Mutating a minibinder against a cyclic nucleotide-binding domain protein

The target is a cyclic nucleotide-binding domain-containing protein from Lentisphaerota.

Target sequence: MFDQDAYKIPKLKKEFLVQLNDGTKTLQKITFFLNEFSRYSADTQSILEYLNDSTIFIPAIQVQHDKKEYFMIINKNEICYIIEDSVHPIHDKNQKEAIFILSSGQKISGYAYKKTPKDQSRIIDYLTTDDQFIELAQDGKNFVYLNKNYILKVIP

Starting binder sequence: SLIEFARTGTALILTLEEAKEYEEEKKAGNTEDVENDPTLTEKEKENLLQARKAAAELYAYWLYENQ

All structures and binding changes here come from a prediction model, and none was measured in the lab.

What does K53Q do? Lys53, in the binder's fourth helix, has no lasting contact with the target. The mutation is predicted to be harmless but no help, so the starting design remains the incumbent. Gln53 reaches the target's Phe2, a contact that seems to count for little.

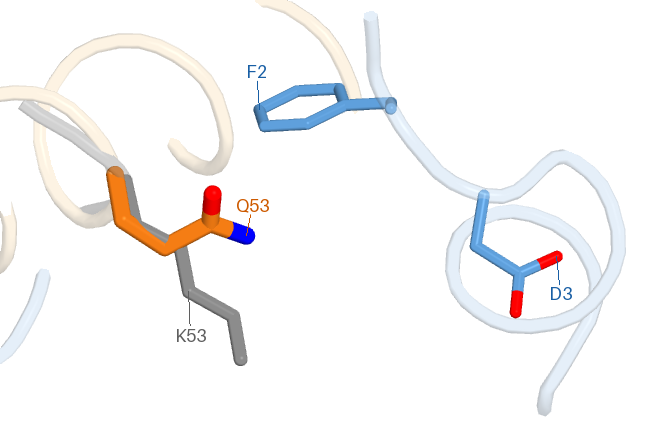
K53Q beside the target's Phe2 and Asp3, with the old side chain in gray, the new one in orange and target residues in blue. Dashes in these pictures mark polar contacts in a single prediction; the text goes by what most predictions agree on, which may be fewer bonds.

How do I13V and A55W fare together? Ile13, on the binder's strand, lies against the target's Tyr70 and Met72, while Ala55 in the fourth helix meets the target's Ile73. This variant is predicted to bind far worse, and the model cannot place it reliably. Tryptophan may be too large for an alanine's space, and valine may cover less surface, but the two effects cannot be separated.

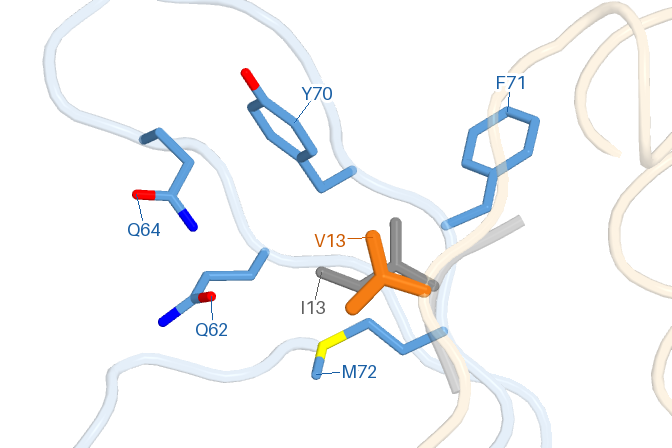
I13V with the target's Gln62, Gln64, Tyr70, Phe71 and Met72.

What happens with A54E? The binder's Ala54 points from the fourth helix toward the target's Phe57, Ile58 and Ile73. The mutation is predicted to impair binding. Glu54 keeps only Phe57, and the binder's Leu58 loses the target's Met72. A charged group is probably costly here, since these hydrophobic neighbors cannot replace the water it would give up.

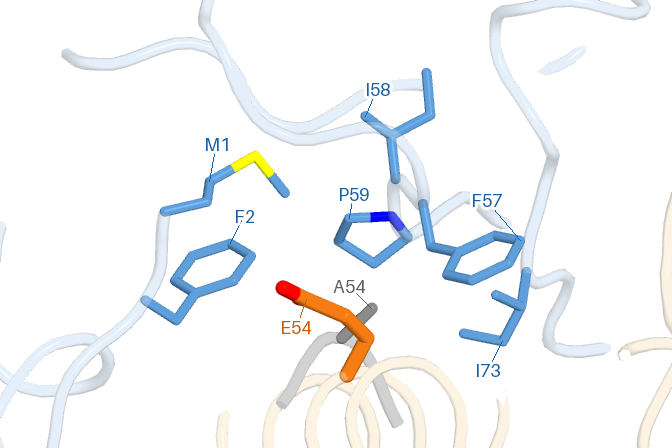
A54E among target residues including Phe57, Ile58, Pro59 and Ile73.

And Q50F, one helical turn earlier? The binder's Gln50 hydrogen-bonds to the backbone of the target's Ile56 and rests against its Phe57. The variant is level with the incumbent by the score. Phe50 still meets Phe57 but cannot make the hydrogen bond, and another, from the binder's Thr10 to the target's Asn21, also disappears. Aromatic contact may compensate, or those bonds may contribute little.

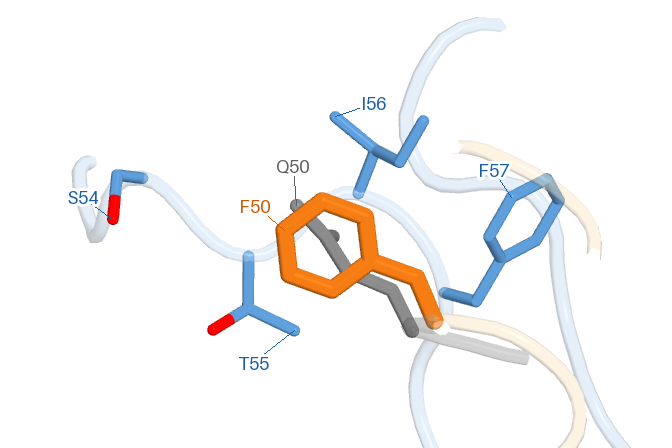
Q50F with the target's Ser54, Thr55, Ile56 and Phe57.

What comes of pairing T10L with L58F? Thr10, in a binder loop, touches the target's Leu20 and Glu78 and hydrogen-bonds to the backbones of Asn21 and Asn75. Leu58, in the binder's fourth helix, nestles among the target's Phe33, Pro59, Ala60, Phe71 and Met72. By the model, this variant is much less likely to bind, and no dependable complex emerges. Losing threonine's hydroxyl or crowding the leucine's site with a rigid ring could each be responsible.

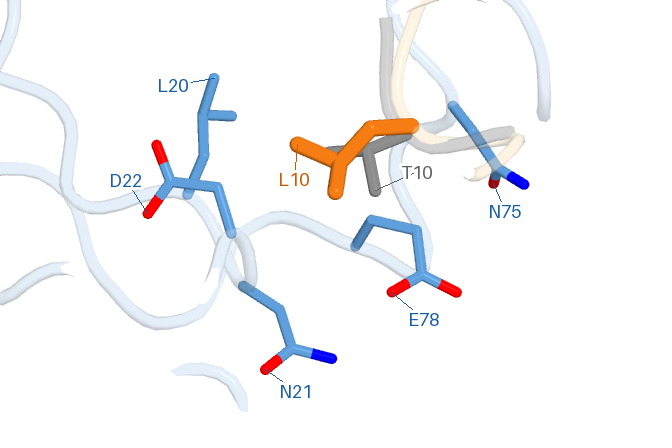
T10L with the target's Leu20, Asn21, Asp22, Asn75 and Glu78.

Does L16I make a difference? Leu16, in the binder's second helix, leans on the target's Phe71. Predicted binding hardly moves. Ile16 keeps that contact, although the binder's Ala19 loses Phe71 and its Leu58 loses the target's Ala60. The exact branching of this side chain seems unimportant.

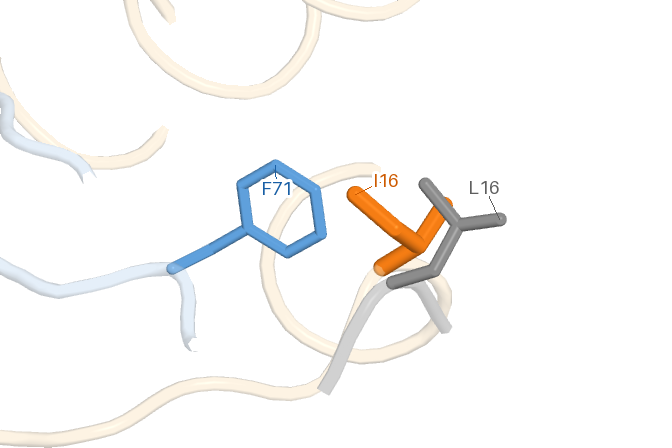
L16I next to the target's Phe71.

What about E23D, farther along that helix? The binder's Glu23 only grazes the target's Tyr7. The mutation is predicted to be neutral. The shorter Asp23 has no persistent target contact, and there was probably little to lose.

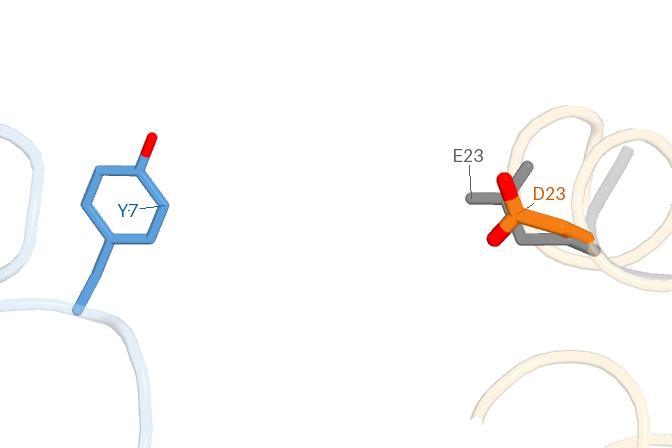
E23D near the target's Tyr7.

How does A54G turn out? It removes the binder methyl group that sits against the target's Phe57, Ile58 and Ile73. The variant is inferior by the score. Gly54 merely brushes Phe57, Pro59 and Ile73, the binder's Leu58 loses the target's Met72, and its Glu23 comes near the like-charged target Asp3. Glycine likely leaves a gap, and its flexibility may also weaken the helix.

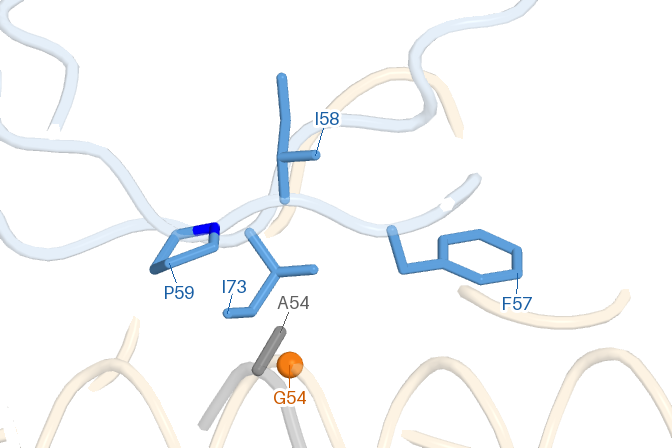
A54G with the target's Phe57, Ile58, Pro59 and Ile73.

What do G9S and E65I do in combination? Gly9, in a binder loop, skims the target's Asn75 and Glu78, and Glu65, late in the fourth helix, forms a salt bridge with the target's Lys13. The pair is predicted to be harmful. Ser9 is as peripheral as the glycine was, while Ile65 touches Lys13 and Phe33 with no charge to offer. The binder's Ala19 and Leu58 also lose the target's Phe71 and Ala60, respectively. The missing salt bridge is a plausible cause, though neither mutation is tested alone.

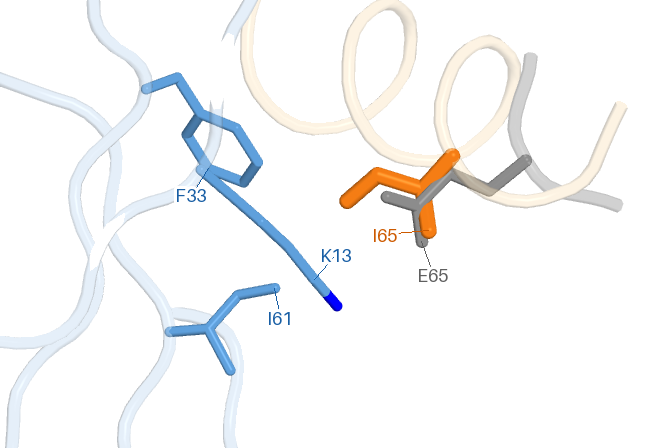
E65I with the target's Lys13, Phe33 and Ile61.

Where do L16T and K53M leave the design? The binder's Leu16 touches the target's Phe71, and its Lys53 has no regular partner. The variant is predicted to bind about as well as the incumbent. Thr16 still reaches Phe71, Met53 stays unengaged, and the binder's Leu58 slips off the target's Ala60. Position 16 apparently accepts even a smaller, partly polar residue.

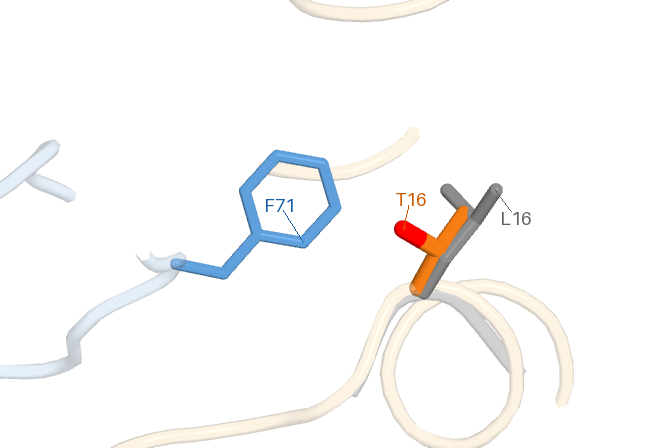
L16T next to the target's Phe71.

What is the effect of F5Y? Phe5, in the binder's first helix, sits against the target's Phe57, Ile73 and Ile74. The model finds binding about equally likely. Tyr5 keeps Phe57 and Ile73, gives up Ile74, and hydrogen-bonds to the backbones of Ile73 and Asn75. The new bonds may only repay the cost of taking a hydroxyl out of water.

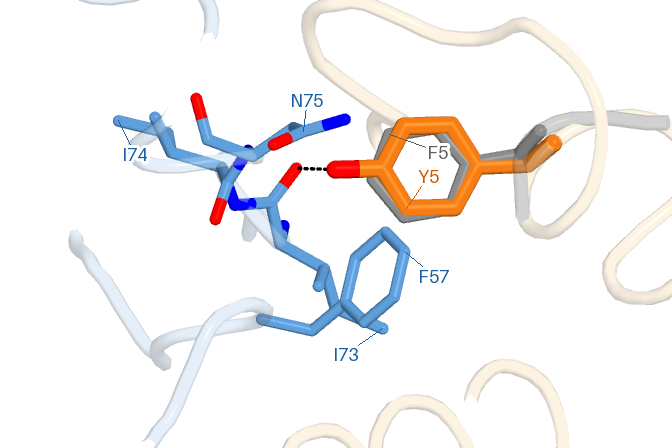
F5Y with the target's Phe57, Ile73, Ile74 and Asn75.

How does the model respond to A54Y? Here an aromatic ring replaces the binder methyl that faces the target's Phe57, Ile58 and Ile73. The mutation is predicted to impair binding severely. With no trustworthy placement there are no new contacts to read, but the likely explanation is that tyrosine does not fit and holds the helix away from the target.

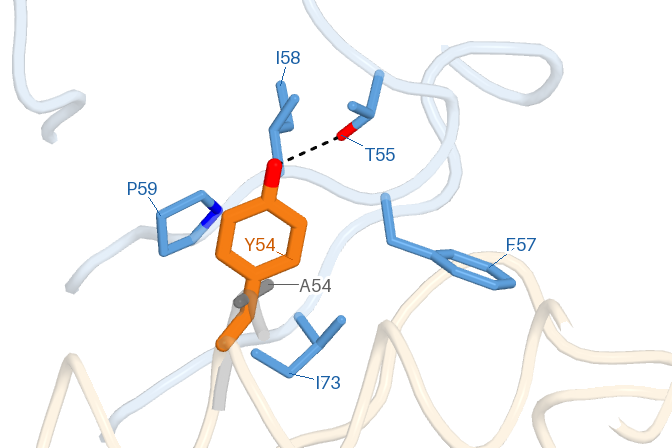
A54Y with the target's Thr55, Phe57, Ile58, Pro59 and Ile73.

What does A19L bring? Ala19, in the binder's second helix, touches the target's Phe71. This variant is predicted to bind better and becomes the incumbent. Leu19 meets the same ring, presumably covering more of it. The surroundings shift too: the binder's Lys26 now touches and hydrogen-bonds to the target's Tyr7, while its Leu14 loses the target's Ile73 and its Leu58 loses Ala60 and Met72. The gain may therefore not be purely local.

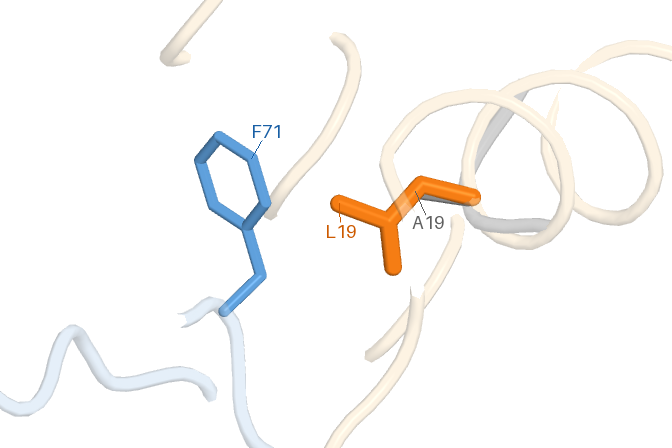
A19L next to the target's Phe71.

With Leu19 in place, what does Y61Q do? Tyr61, in the binder's fourth helix, lies along the target's Lys11 and Phe33. The mutation is predicted to be harmless, without displacing the incumbent. Gln61 reaches both residues, so a ring seems optional. The binder's Lys26 and Ala60 both lose the target's Tyr7, which suggests those contacts matter little.

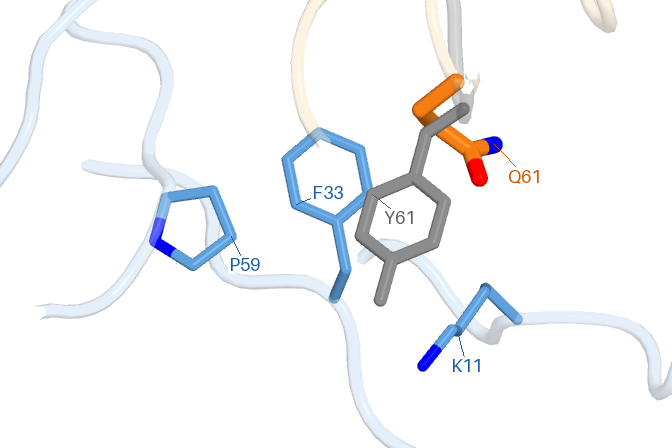
Y61Q with the target's Lys11, Phe33 and Pro59.

What if L12Y accompanies Y61Q? Leu12, on the binder's strand, makes a backbone-to-backbone hydrogen bond with the target's Ile73, and Tyr61 again starts against the target's Lys11 and Phe33. By the score this is another tie. Tyr12 keeps the bond, as expected of a main-chain interaction, and Gln61 keeps both neighbors. The binder's Leu14 gains the target's Met72 and Ile73, while its Lys26 loses Tyr7 and its Ala54 loses Phe57, perhaps an even trade.

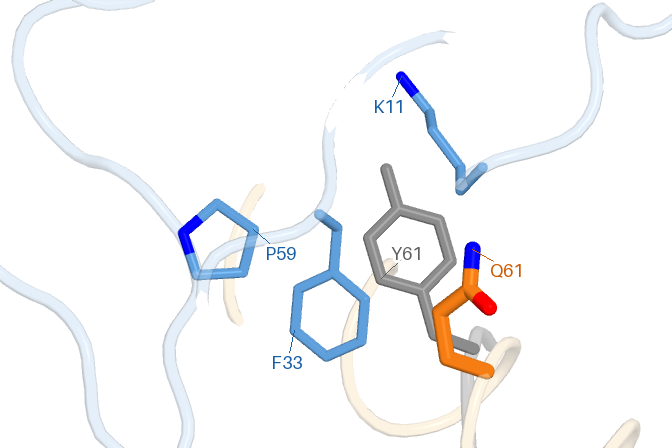
Y61Q, here combined with L12Y, with the target's Lys11, Phe33 and Pro59.

What results from K27R together with A54T? Lys27, in the binder's second helix, touches the target's Phe2, and Ala54 faces the target's Phe57, Ile58 and Ile73. The pair is predicted to improve binding, and both mutations join Leu19 in the incumbent. Arg27 has no stable target contact. Thr54 keeps alanine's neighbors, adds Pro59 and hydrogen-bonds to the backbone of Phe57. Elsewhere, the binder's Leu14 regains the target's Ile73, its Ala55 loses that residue, and its Lys26 leaves Tyr7. Threonine is the likelier contributor, being compact and uncharged with a partner for its hydroxyl, but no variant isolates it.

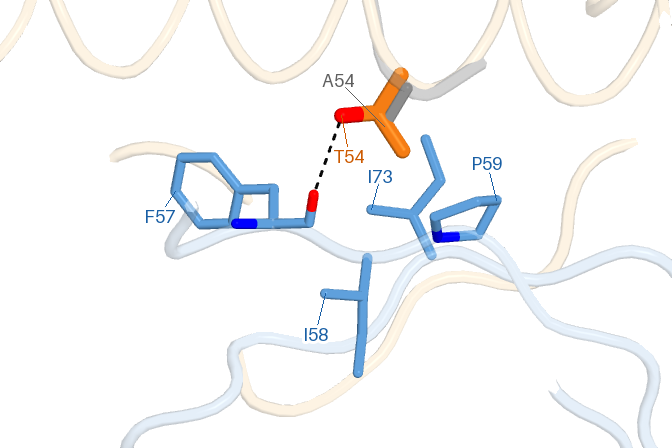
A54T with the target's Phe57, Ile58, Pro59 and Ile73.

The best design overall carries A19L, K27R and A54T. It is predicted to bind far better than the start, and the model is confident of its interface.

Final binder sequence: SLIEFARTGTALILTLEELKEYEEEKRAGNTEDVENDPTLTEKEKENLLQARKTAAELYAYWLYENQ

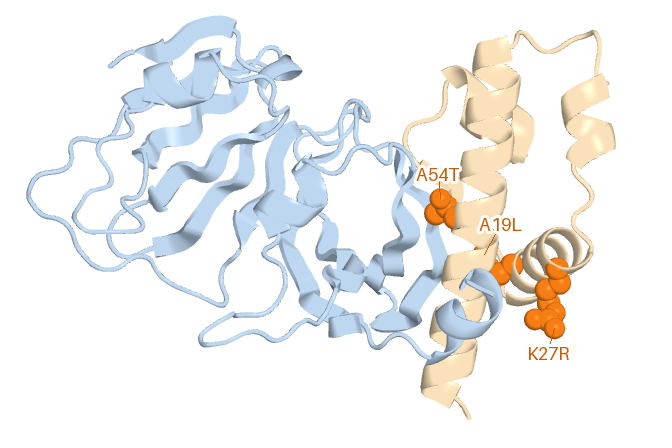
The final complex, with the target in pale blue, the binder in pale orange and side chains that differ from the start as orange spheres.

For this target, the predictions favor a binder that pairs backbone with an exposed strand and covers the hydrophobic surface around it. Binder residues 10, 12 and 14 make main-chain hydrogen bonds to the target's Asn75, Ile73 and Phe71, while the binder's Ile13 covers the target's Tyr70 and Met72. The target's Phe71 is surrounded by the binder's Leu16, Leu19, Leu58 and Trp62, with leucine favored over alanine at 19. The target's Phe57 is met by binder positions 47, 50, 51 and 54, and by an aromatic ring at 5, either phenylalanine or tyrosine.

Binder position 54 is the most clearly selective in these predictions. It suits a small, uncharged side chain, with threonine in the best design, and disfavors glycine, glutamate and tyrosine. On the weaker evidence of paired mutations, the predictions also favor keeping the binder's Thr10, Ile13 and Gly9, avoiding added bulk at 55 and 58, and leaving Glu65 opposite the target's Lys13. Binder positions 12, 16, 23, 50, 53 and 61 tolerate the substitutions tried, with no predicted gain.